The starting design is a nanobody (VHH) modelled against a YCII-related domain-containing protein from Actinomycetes.

Target sequence: MFIVLLKYSAPLEQIDYALPDHRAWVEKQYERGLFLASGRQVPRVGGVIITRPMPRGKLEALLATDPWAEQKLVKYEICEFEATRTAPELMKLNEAVLQG

Starting binder sequence: QVQLQESGGGLVQPGGSLRLSCAASGFTVGSSLMSWVRQAPGEGREWVSTINPNTGTTYYADSVEGRFTIARDNVKNTLYLLMDSLKSDDTAVYYCARIDGRDRFFLIFYWGQGTQVTVSS

Structure prediction before any mutation:
């Protein structure tokens, strides 16, 4: 699984101008079953995305298609982890159960 | 200076085939995460395929799996996309992308200028 930190590297006005396109891109990833949760950081210095398990290279290539990446409005930091413990409702994310 | 130049696009009939090329300079294709991304008119960019550095492991979007093949030639420093069984939905500008994760904190994206693929019935 991945935690993706999006750090704003442009003024909020530019971030907000492209926000509708970014939201549309995020919704496509939910429809594809790739994103589990996402939201704005507090304080508002960026965003957070939590993803399903996938190959790291696939995630990195997917992030390249974000309108915010295309316009160089944000930087991405990726934290990969194995979810070997989950709440019962999140059992489909338990990598010890998924086996691959 | 990192440069990516796509070529090989054109007009084809449904069911046809094309081979796209991406000539790279300023870096080694085999040591980088390389991808194909496409953008249809009026749409956002869509991920198509990725090849991992060193191992050469490949990944495909569901919409193209079984029809497209990503490949590289490290001697020519060139990335390829072999497209078979083309459909009208494959009509787009195709971009070659390098994704550099060498900076341990942030990803860096490099793009070519794109090559047009048109599949018309």
């Amino acid at each position: 699984m991945f935690i993706v930190l999006l750090k704003y590297s442009a003024p909020l006005e530019q971030i907000d101008y492209a926000l509708p396109d970014h939201r549309a891109w995020v919704e496509k990833q939910y429809e594809r079953g790739l994103f589990l949760a996402s939201g704005r950081q507090v304080p508002r210095v960026g965003g957070v995305i939590i993803t399903r398990p996938m190959p790291r290279g696939k995630l990195e290539a997917l992030l390249a298609t974000d309108p915010w990446a295309e316009q160089k409005l944000v930087k991405y930091e990726i934290c990969e982890f194995e979810a070997t413990r989950t709440a019962p409702e999140l059992m489909k994310l338990n990598e010890a159960v998924l086996q691959g | 200076q990192v440069q990516l130049q796509e070529s090989g696009g054109g007009l084809v009939q449904p069911g046809g085939s094309l081979r796209l090329s991406c000539a790279a300079s300023g870096f080694t294709v085999g040591s980088s995460l390389m991808s194909w991304v496409r953008q249809a008119p009026g749409e956002g960019r869509e991920w198509v395929s990725t090849i991992n550095p060193n191992t050469g492991t490949t990944y495909y979007a569901d919409s193209v799996e079984g029809r497209f093949t990503i490949a590289r030639d490290n001697v020519k420093n060139t990335l390829y996309l072999l497209m078979d069984s083309l459909k009208s939905d494959d009509t787009a500008v195709y971009y070659c992308a390098r994704i550099d994760g060498r900076d341990r904190f942030f990803l860096i994206f490099y793009w070519g200028q794109g090559t047009q693929v048109t599949v018309s019935s």

Residues are numbered sequentially along each chain, not by an antibody scheme. All structures and changes in binding are computed predictions, unconfirmed by measurement.

The binder sits across a target helix and a neighbouring strand. In its CDR3 loop, Ile99, Leu107 and Phe109 meet the helix, while Phe106, Leu107 and Phe109 touch the strand. Leu33 in CDR1 and Thr50 and Tyr59 in CDR2 lie toward the start of the helix. The framework adds Val37, Trp47, Trp111 and Arg45, which forms a salt bridge with target Glu70.

## Arg104Glu

Here Arg104Glu, a charge reversal in CDR3, is examined. The arginine has no steady contact with the target. Predicted binding is diminished relative to the starting design. The variant cannot be placed confidently, so contacts offer no explanation.

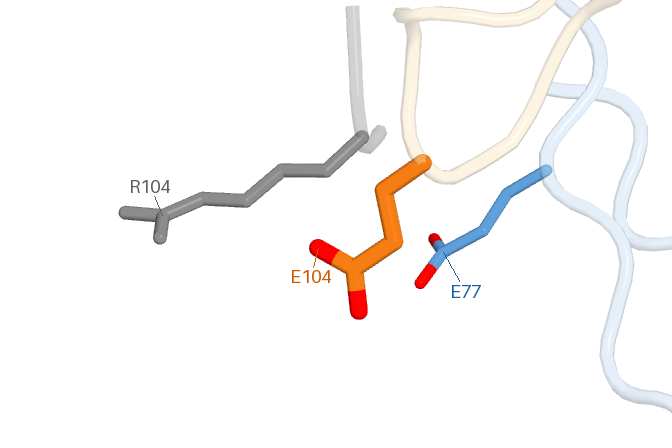
Arg104Glu overlaid on the earlier pose, with the old side chain gray, the new one orange and target Glu77 blue. The close-ups each come from a single predicted structure, whose polar contacts are dashed; the text counts only contacts that most of the models share.

## Leu107Tyr

Binder Leu107 rests against target Glu60, Tyr76 and Ile78, and shares a backbone hydrogen bond with Tyr76. When Leu107Tyr is introduced, predicted binding declines sharply. No reliable pose emerges; the larger ring probably fits poorly between helix and strand.

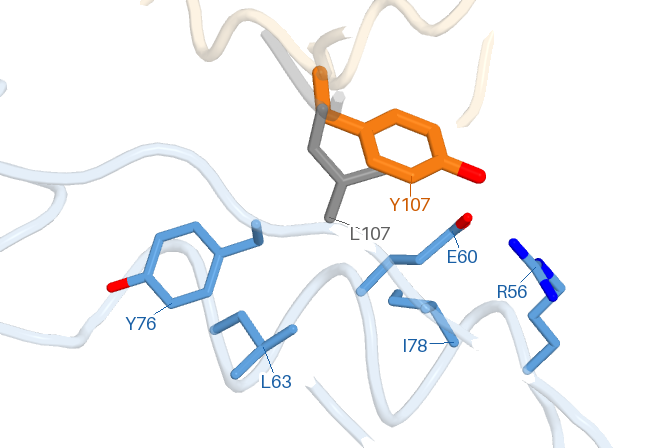
Leu107Tyr overlaid on the earlier pose, with target Glu60, Tyr76 and Ile78.

## Phe105Asn

Phe105 in CDR3 only grazes target Tyr76 and Glu77. The predicted outcome for Phe105Asn, compared with the starting design, is a gain, and the mutation is carried forward. Asparagine grazes the same residues, so the contacts do not explain the improvement. A small polar residue may simply suit this part of the loop.

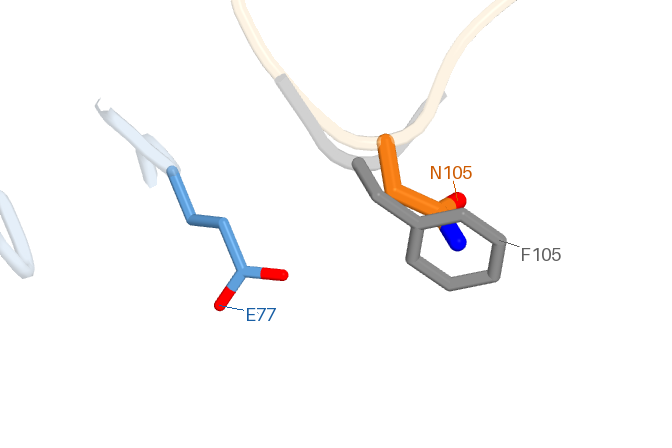
Phe105Asn beside target Glu77.

## Ile99Arg

Here Ile99Arg is examined, replacing a CDR3 side chain that lies against target Glu60, Ala61 and Ala64. Predicted binding is greatly diminished. The pose becomes uncertain. Although arginine could in principle pair with the glutamate, the two alanines likely favor a compact nonpolar partner.

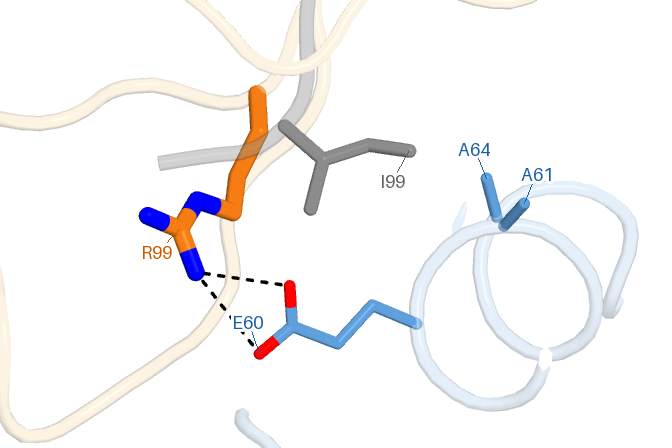
Ile99Arg with target Glu60, Ala61 and Ala64.

## Phe109Tyr

Binder Phe109 nestles among target Leu63, Ala64, Ala69 and Tyr76. When Phe109Tyr enters the best design so far, predicted binding falls steeply. The variant has no dependable placement. Tyrosine adds only a hydroxyl, which suggests that this hydrophobic patch lacks either room or a hydrogen-bond partner for it.

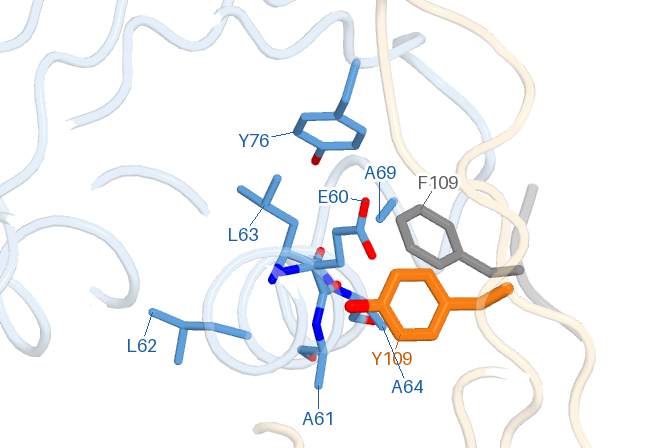
Phe109Tyr overlaid on the earlier pose, with target Leu63, Ala64, Ala69 and Tyr76.

## Leu107Asn

Leu107Asn puts a polar amide where the binder's leucine meets target Glu60, Tyr76 and Ile78. The predicted outcome, against the best design so far, is a loss. The binder adopts a different pose, with Asn107 hydrogen-bonded to target Asn94 and the backbones of Thr84 and Thr86. These bonds apparently do not make up for the original packing.

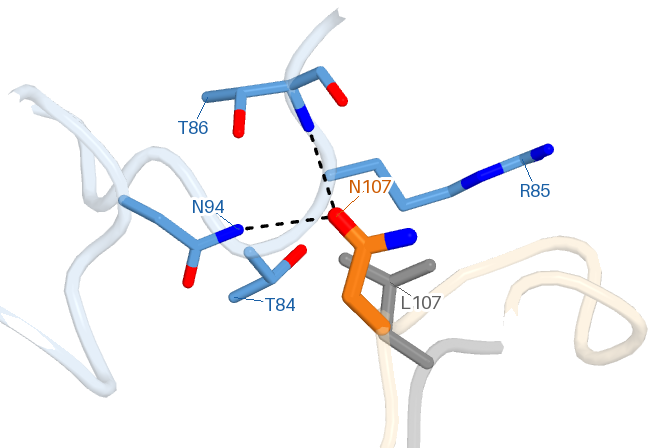
Leu107Asn with target Thr84, Thr86 and Asn94, the earlier binder overlaid on the new pose.

## Gly56Pro

Here Gly56Pro is examined, at a CDR2 position with no lasting target contact. Predicted binding is enhanced, and the mutation joins Phe105Asn. Proline makes no steady contact either, and binder Ile99 loses its contact with target Ala64. The contacts leave the gain unexplained, though proline restricts the backbone and may steady the loop.

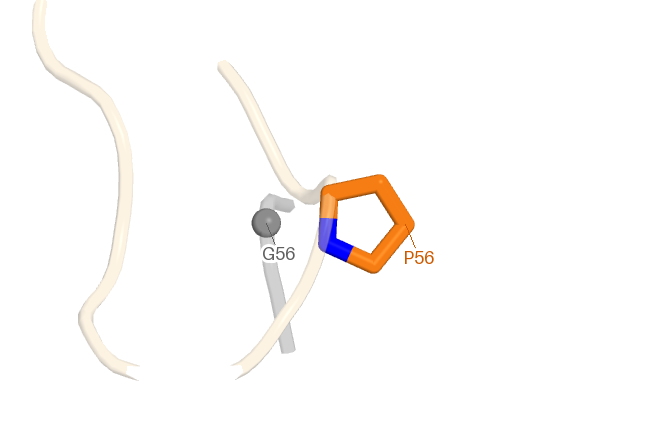
Gly56Pro, with no target residue close enough to draw.

## Phe109Val

Phe109Val shrinks the binder side chain that spans target Leu63, Ala64, Ala69 and Tyr76. When it is introduced, predicted binding declines sharply. Valine reaches only Ala64. Among other shifts, binder Glu46 gains a salt bridge with target Arg32, while binder Arg45 loses its bridge with target Glu70. Being nonpolar seems insufficient here without the ring's reach.

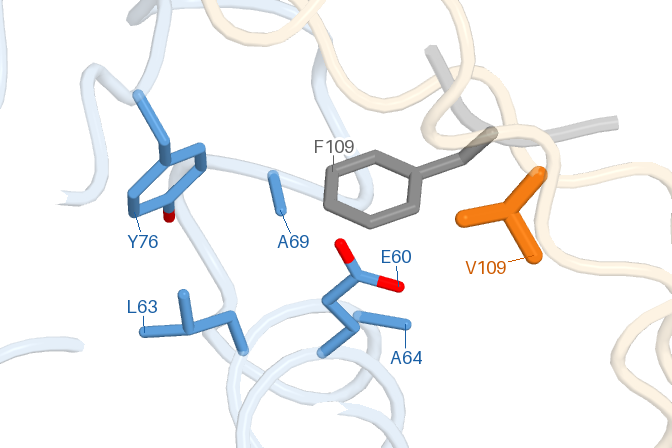
Phe109Val with target Leu63, Ala64, Ala69 and Tyr76.

## Leu107Val

In the best design so far, Leu107 touches target Glu60, Leu63, Tyr76 and Ile78. The predicted outcome for Leu107Val is a large loss. No trustworthy pose results. Valine is shorter and branches next to the backbone, so it probably cannot fill the same space.

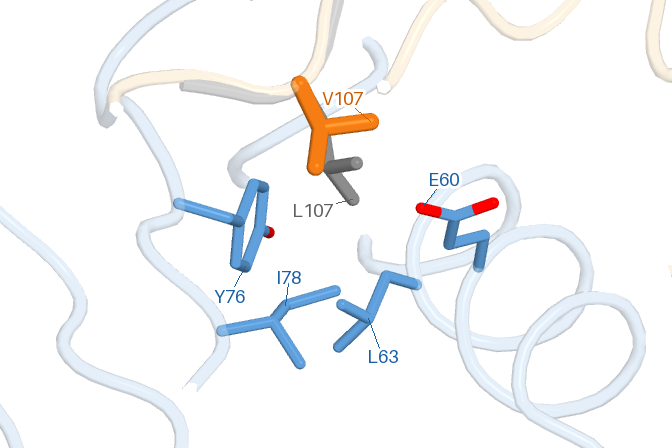
Leu107Val with target Glu60, Leu63, Tyr76 and Ile78.

## Ser35Gly

Here Ser35Gly is examined, removing a CDR1 side chain that just brushes target Ala61. Predicted binding is strongly diminished. Glycine has no steady target contact, but losing so light a touch hardly explains the drop. Serine may support the binder's own structure beneath the interface.

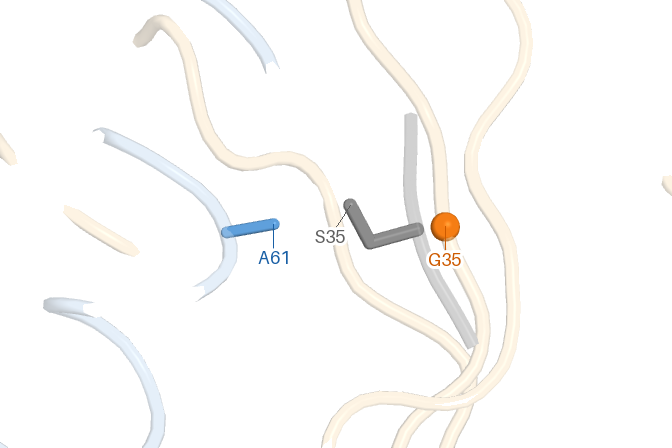
Ser35Gly beside target Ala61.

## Gly101His

Gly101 in CDR3 makes no consistent contact with the target. When Gly101His is introduced, predicted binding drops steeply. The binder's placement becomes uncertain. The loop may need glycine's backbone freedom, or it may have no space for a side chain here.

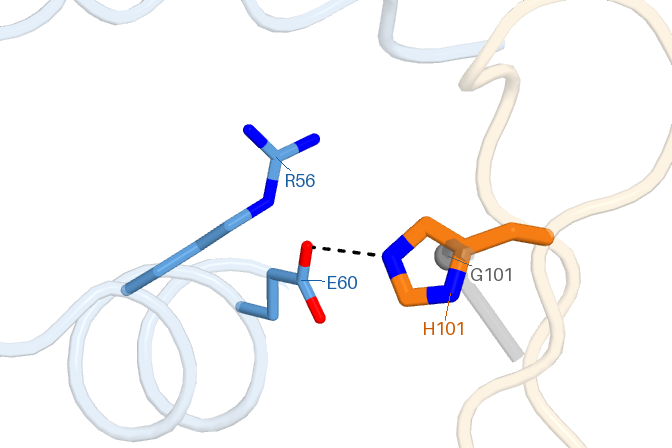
Gly101His with target Arg56 and Glu60.

## Phe109Asp

Phe109Asp replaces the binder ring lying against target Leu63, Ala64, Ala69 and Tyr76 with a short acidic group. The predicted outcome is a heavy loss. No convincing pose is found. Aspartate likely gives up the ring's packing while bringing a charge that is costly to bury.

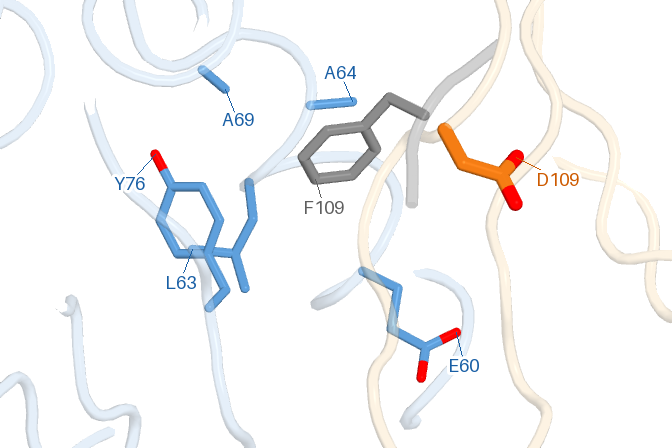
Phe109Asp overlaid on the earlier pose, with target Leu63, Ala64, Ala69 and Tyr76.

## Leu107Ile

Here Leu107Ile is examined, moving a branch in the binder side chain that meets target Glu60, Leu63, Tyr76 and Ile78. Predicted binding is greatly diminished. The pose is again unreliable. Since the two residues match in size and are both hydrophobic, leucine's particular shape appears to matter.

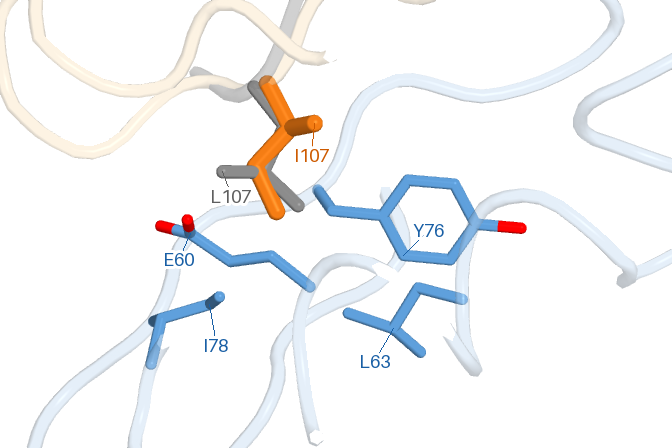
Leu107Ile with target Glu60, Leu63, Tyr76 and Ile78.

## Phe106Trp

Binder Phe106 leans on target Lys7, Lys75 and Glu77. When Phe106Trp enters the best design so far, predicted binding declines. Tryptophan keeps those contacts and adds target Tyr76, so lost packing is not the explanation. The bulkier ring may be harder for the loop to accommodate.

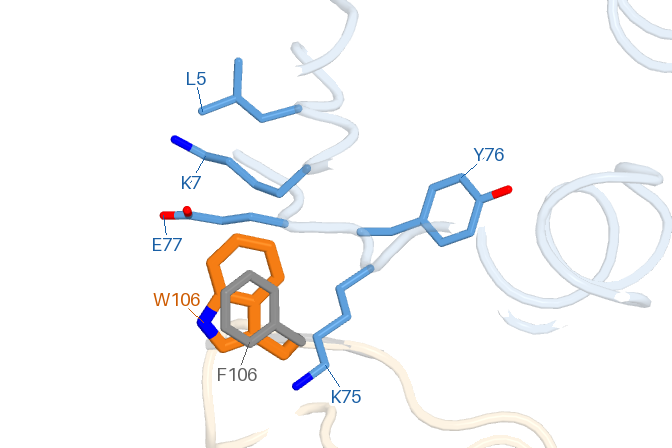
Phe106Trp with target Lys7, Lys75, Tyr76 and Glu77.

## Tyr59Ile

Tyr59 in CDR2 rests on Pro55 in a target loop. The predicted outcome for Tyr59Ile is a loss. Isoleucine touches both Pro55 and target Lys58, but aromatic rings often pack well against proline, and a branched aliphatic chain may be a poorer match.

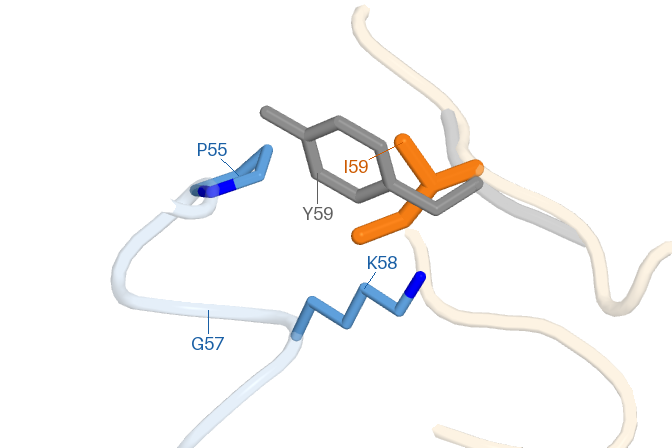
Tyr59Ile with target Pro55, Gly57 and Lys58.

## Gly101Asp

Here Gly101Asp is examined, adding an acid where the binder's glycine has no steady target contact. Predicted binding is severely diminished. Aspartate presses against target Glu60, bringing like charges together, and binder Phe106 loses contact with target Lys7 and Glu77. Repulsion probably contributes, although the histidine result suggests that adding a side chain is itself a problem.

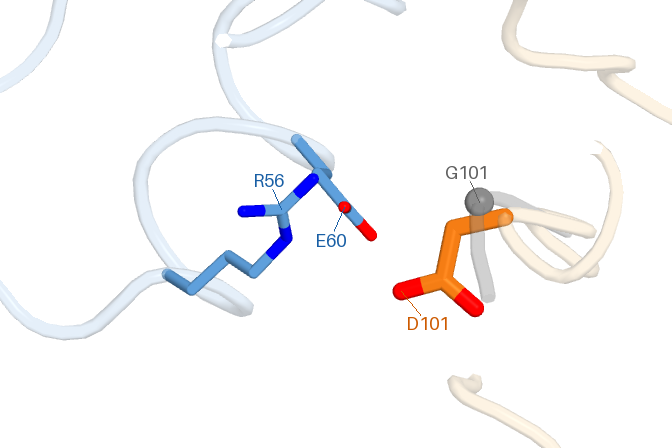
Gly101Asp with target Arg56 and Glu60.

## Asn52Tyr

Asn52 in CDR2 makes only glancing contact with target Gly57. When Asn52Tyr is introduced, predicted binding declines. Tyrosine lies against Gly57 and hydrogen-bonds to its backbone, while binder Phe106 parts from target Lys7 and Glu77. The ring's bulk may offset the value of the new bond.

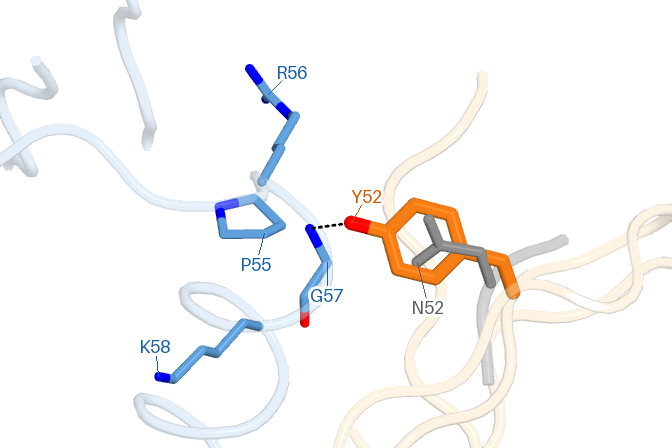
Asn52Tyr with target Pro55, Arg56, Gly57 and Lys58.

## Asn52Glu

Asn52Glu gives the binder a longer, acidic side chain where asparagine skims target Gly57. The predicted outcome, against the best design so far, is a gain, and the mutation is kept. Glutamate hydrogen-bonds to the Gly57 backbone, and binder Tyr59 gains contact with target Lys58. Binder Phe106 loses target Lys7 and Glu77.

The tyrosine variant also bonds to Gly57 and loses those contacts, so neither feature alone separates the two. A carboxylate may be especially well suited to the start of a helix, where backbone NH groups are often free.

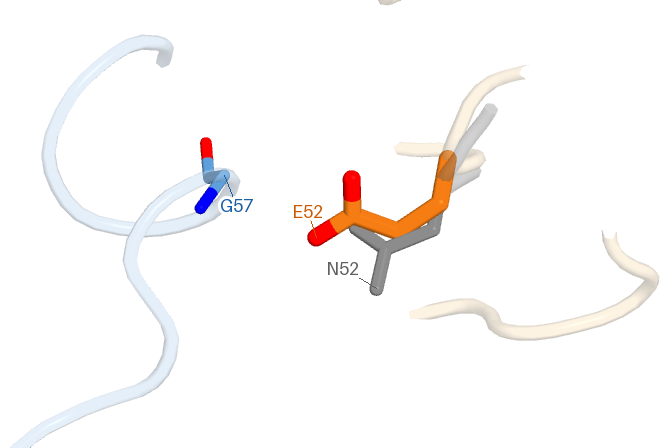
Asn52Glu beside target Gly57.

## Leu33Gln

Here Leu33Gln is examined, replacing a CDR1 residue that covers target Gly57 and Glu60. Predicted binding is diminished. Glutamine hydrogen-bonds to the Gly57 backbone, but leucine's packing is gone, and binder Thr50 and Tyr59 lose contact with target Ala61 and Lys58, respectively. The bond seems a poor trade for that close fit.

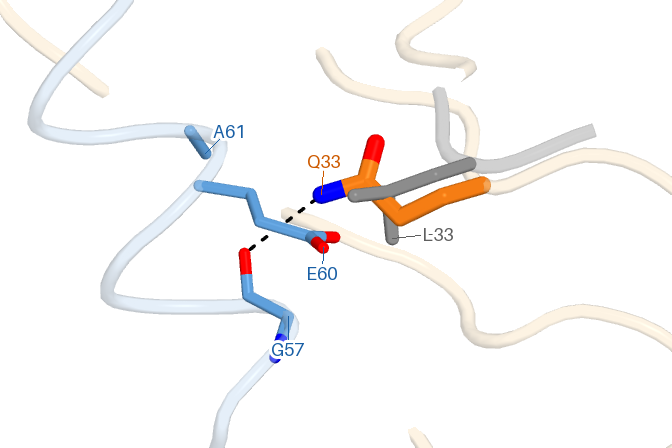
Leu33Gln with target Gly57, Glu60 and Ala61.

## The overall best design

The best design carries Asn52Glu, Gly56Pro and Phe105Asn. It is predicted to bind far better than the start, with moderate confidence in its modelled interface.

Final binder sequence: QVQLQESGGGLVQPGGSLRLSCAASGFTVGSSLMSWVRQAPGEGREWVSTIEPNTPTTYYADSVEGRFTIARDNVKNTLYLLMDSLKSDDTAVYYCARIDGRDRNFLIFYWGQGTQVTVSS

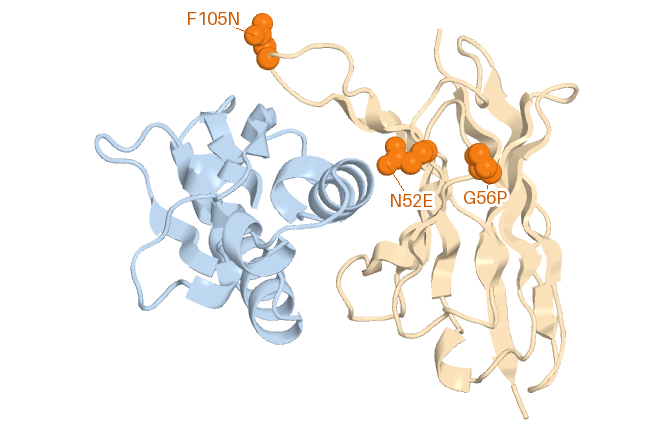
The whole final complex, with the target pale blue, the binder pale orange and the side chains that differ from the start as orange spheres.

The predictions favor a closely fitted hydrophobic core in CDR3: phenylalanine at 109 against target Leu63, Ala64, Ala69 and Tyr76, leucine at 107 between helix and strand, and isoleucine rather than arginine at 99. Even close chemical relatives fare badly at 107 and 109. Framework Val37, Arg45, Trp47 and Trp111 also contact the target, though no variant tests them.

Around this core, the predictions favor a binder with Leu33, Ser35, Tyr59 and Phe106, and with glutamate at 52 to bond to the backbone of target Gly57. Where the binder's loops make little or no contact, they favor proline at 56, glycine at 101 and asparagine at 105. They argue against polar or charged groups in the core, an acid beside target Glu60, extra bulk at binder positions 52 and 106, and trading fitted packing for a hydrogen bond.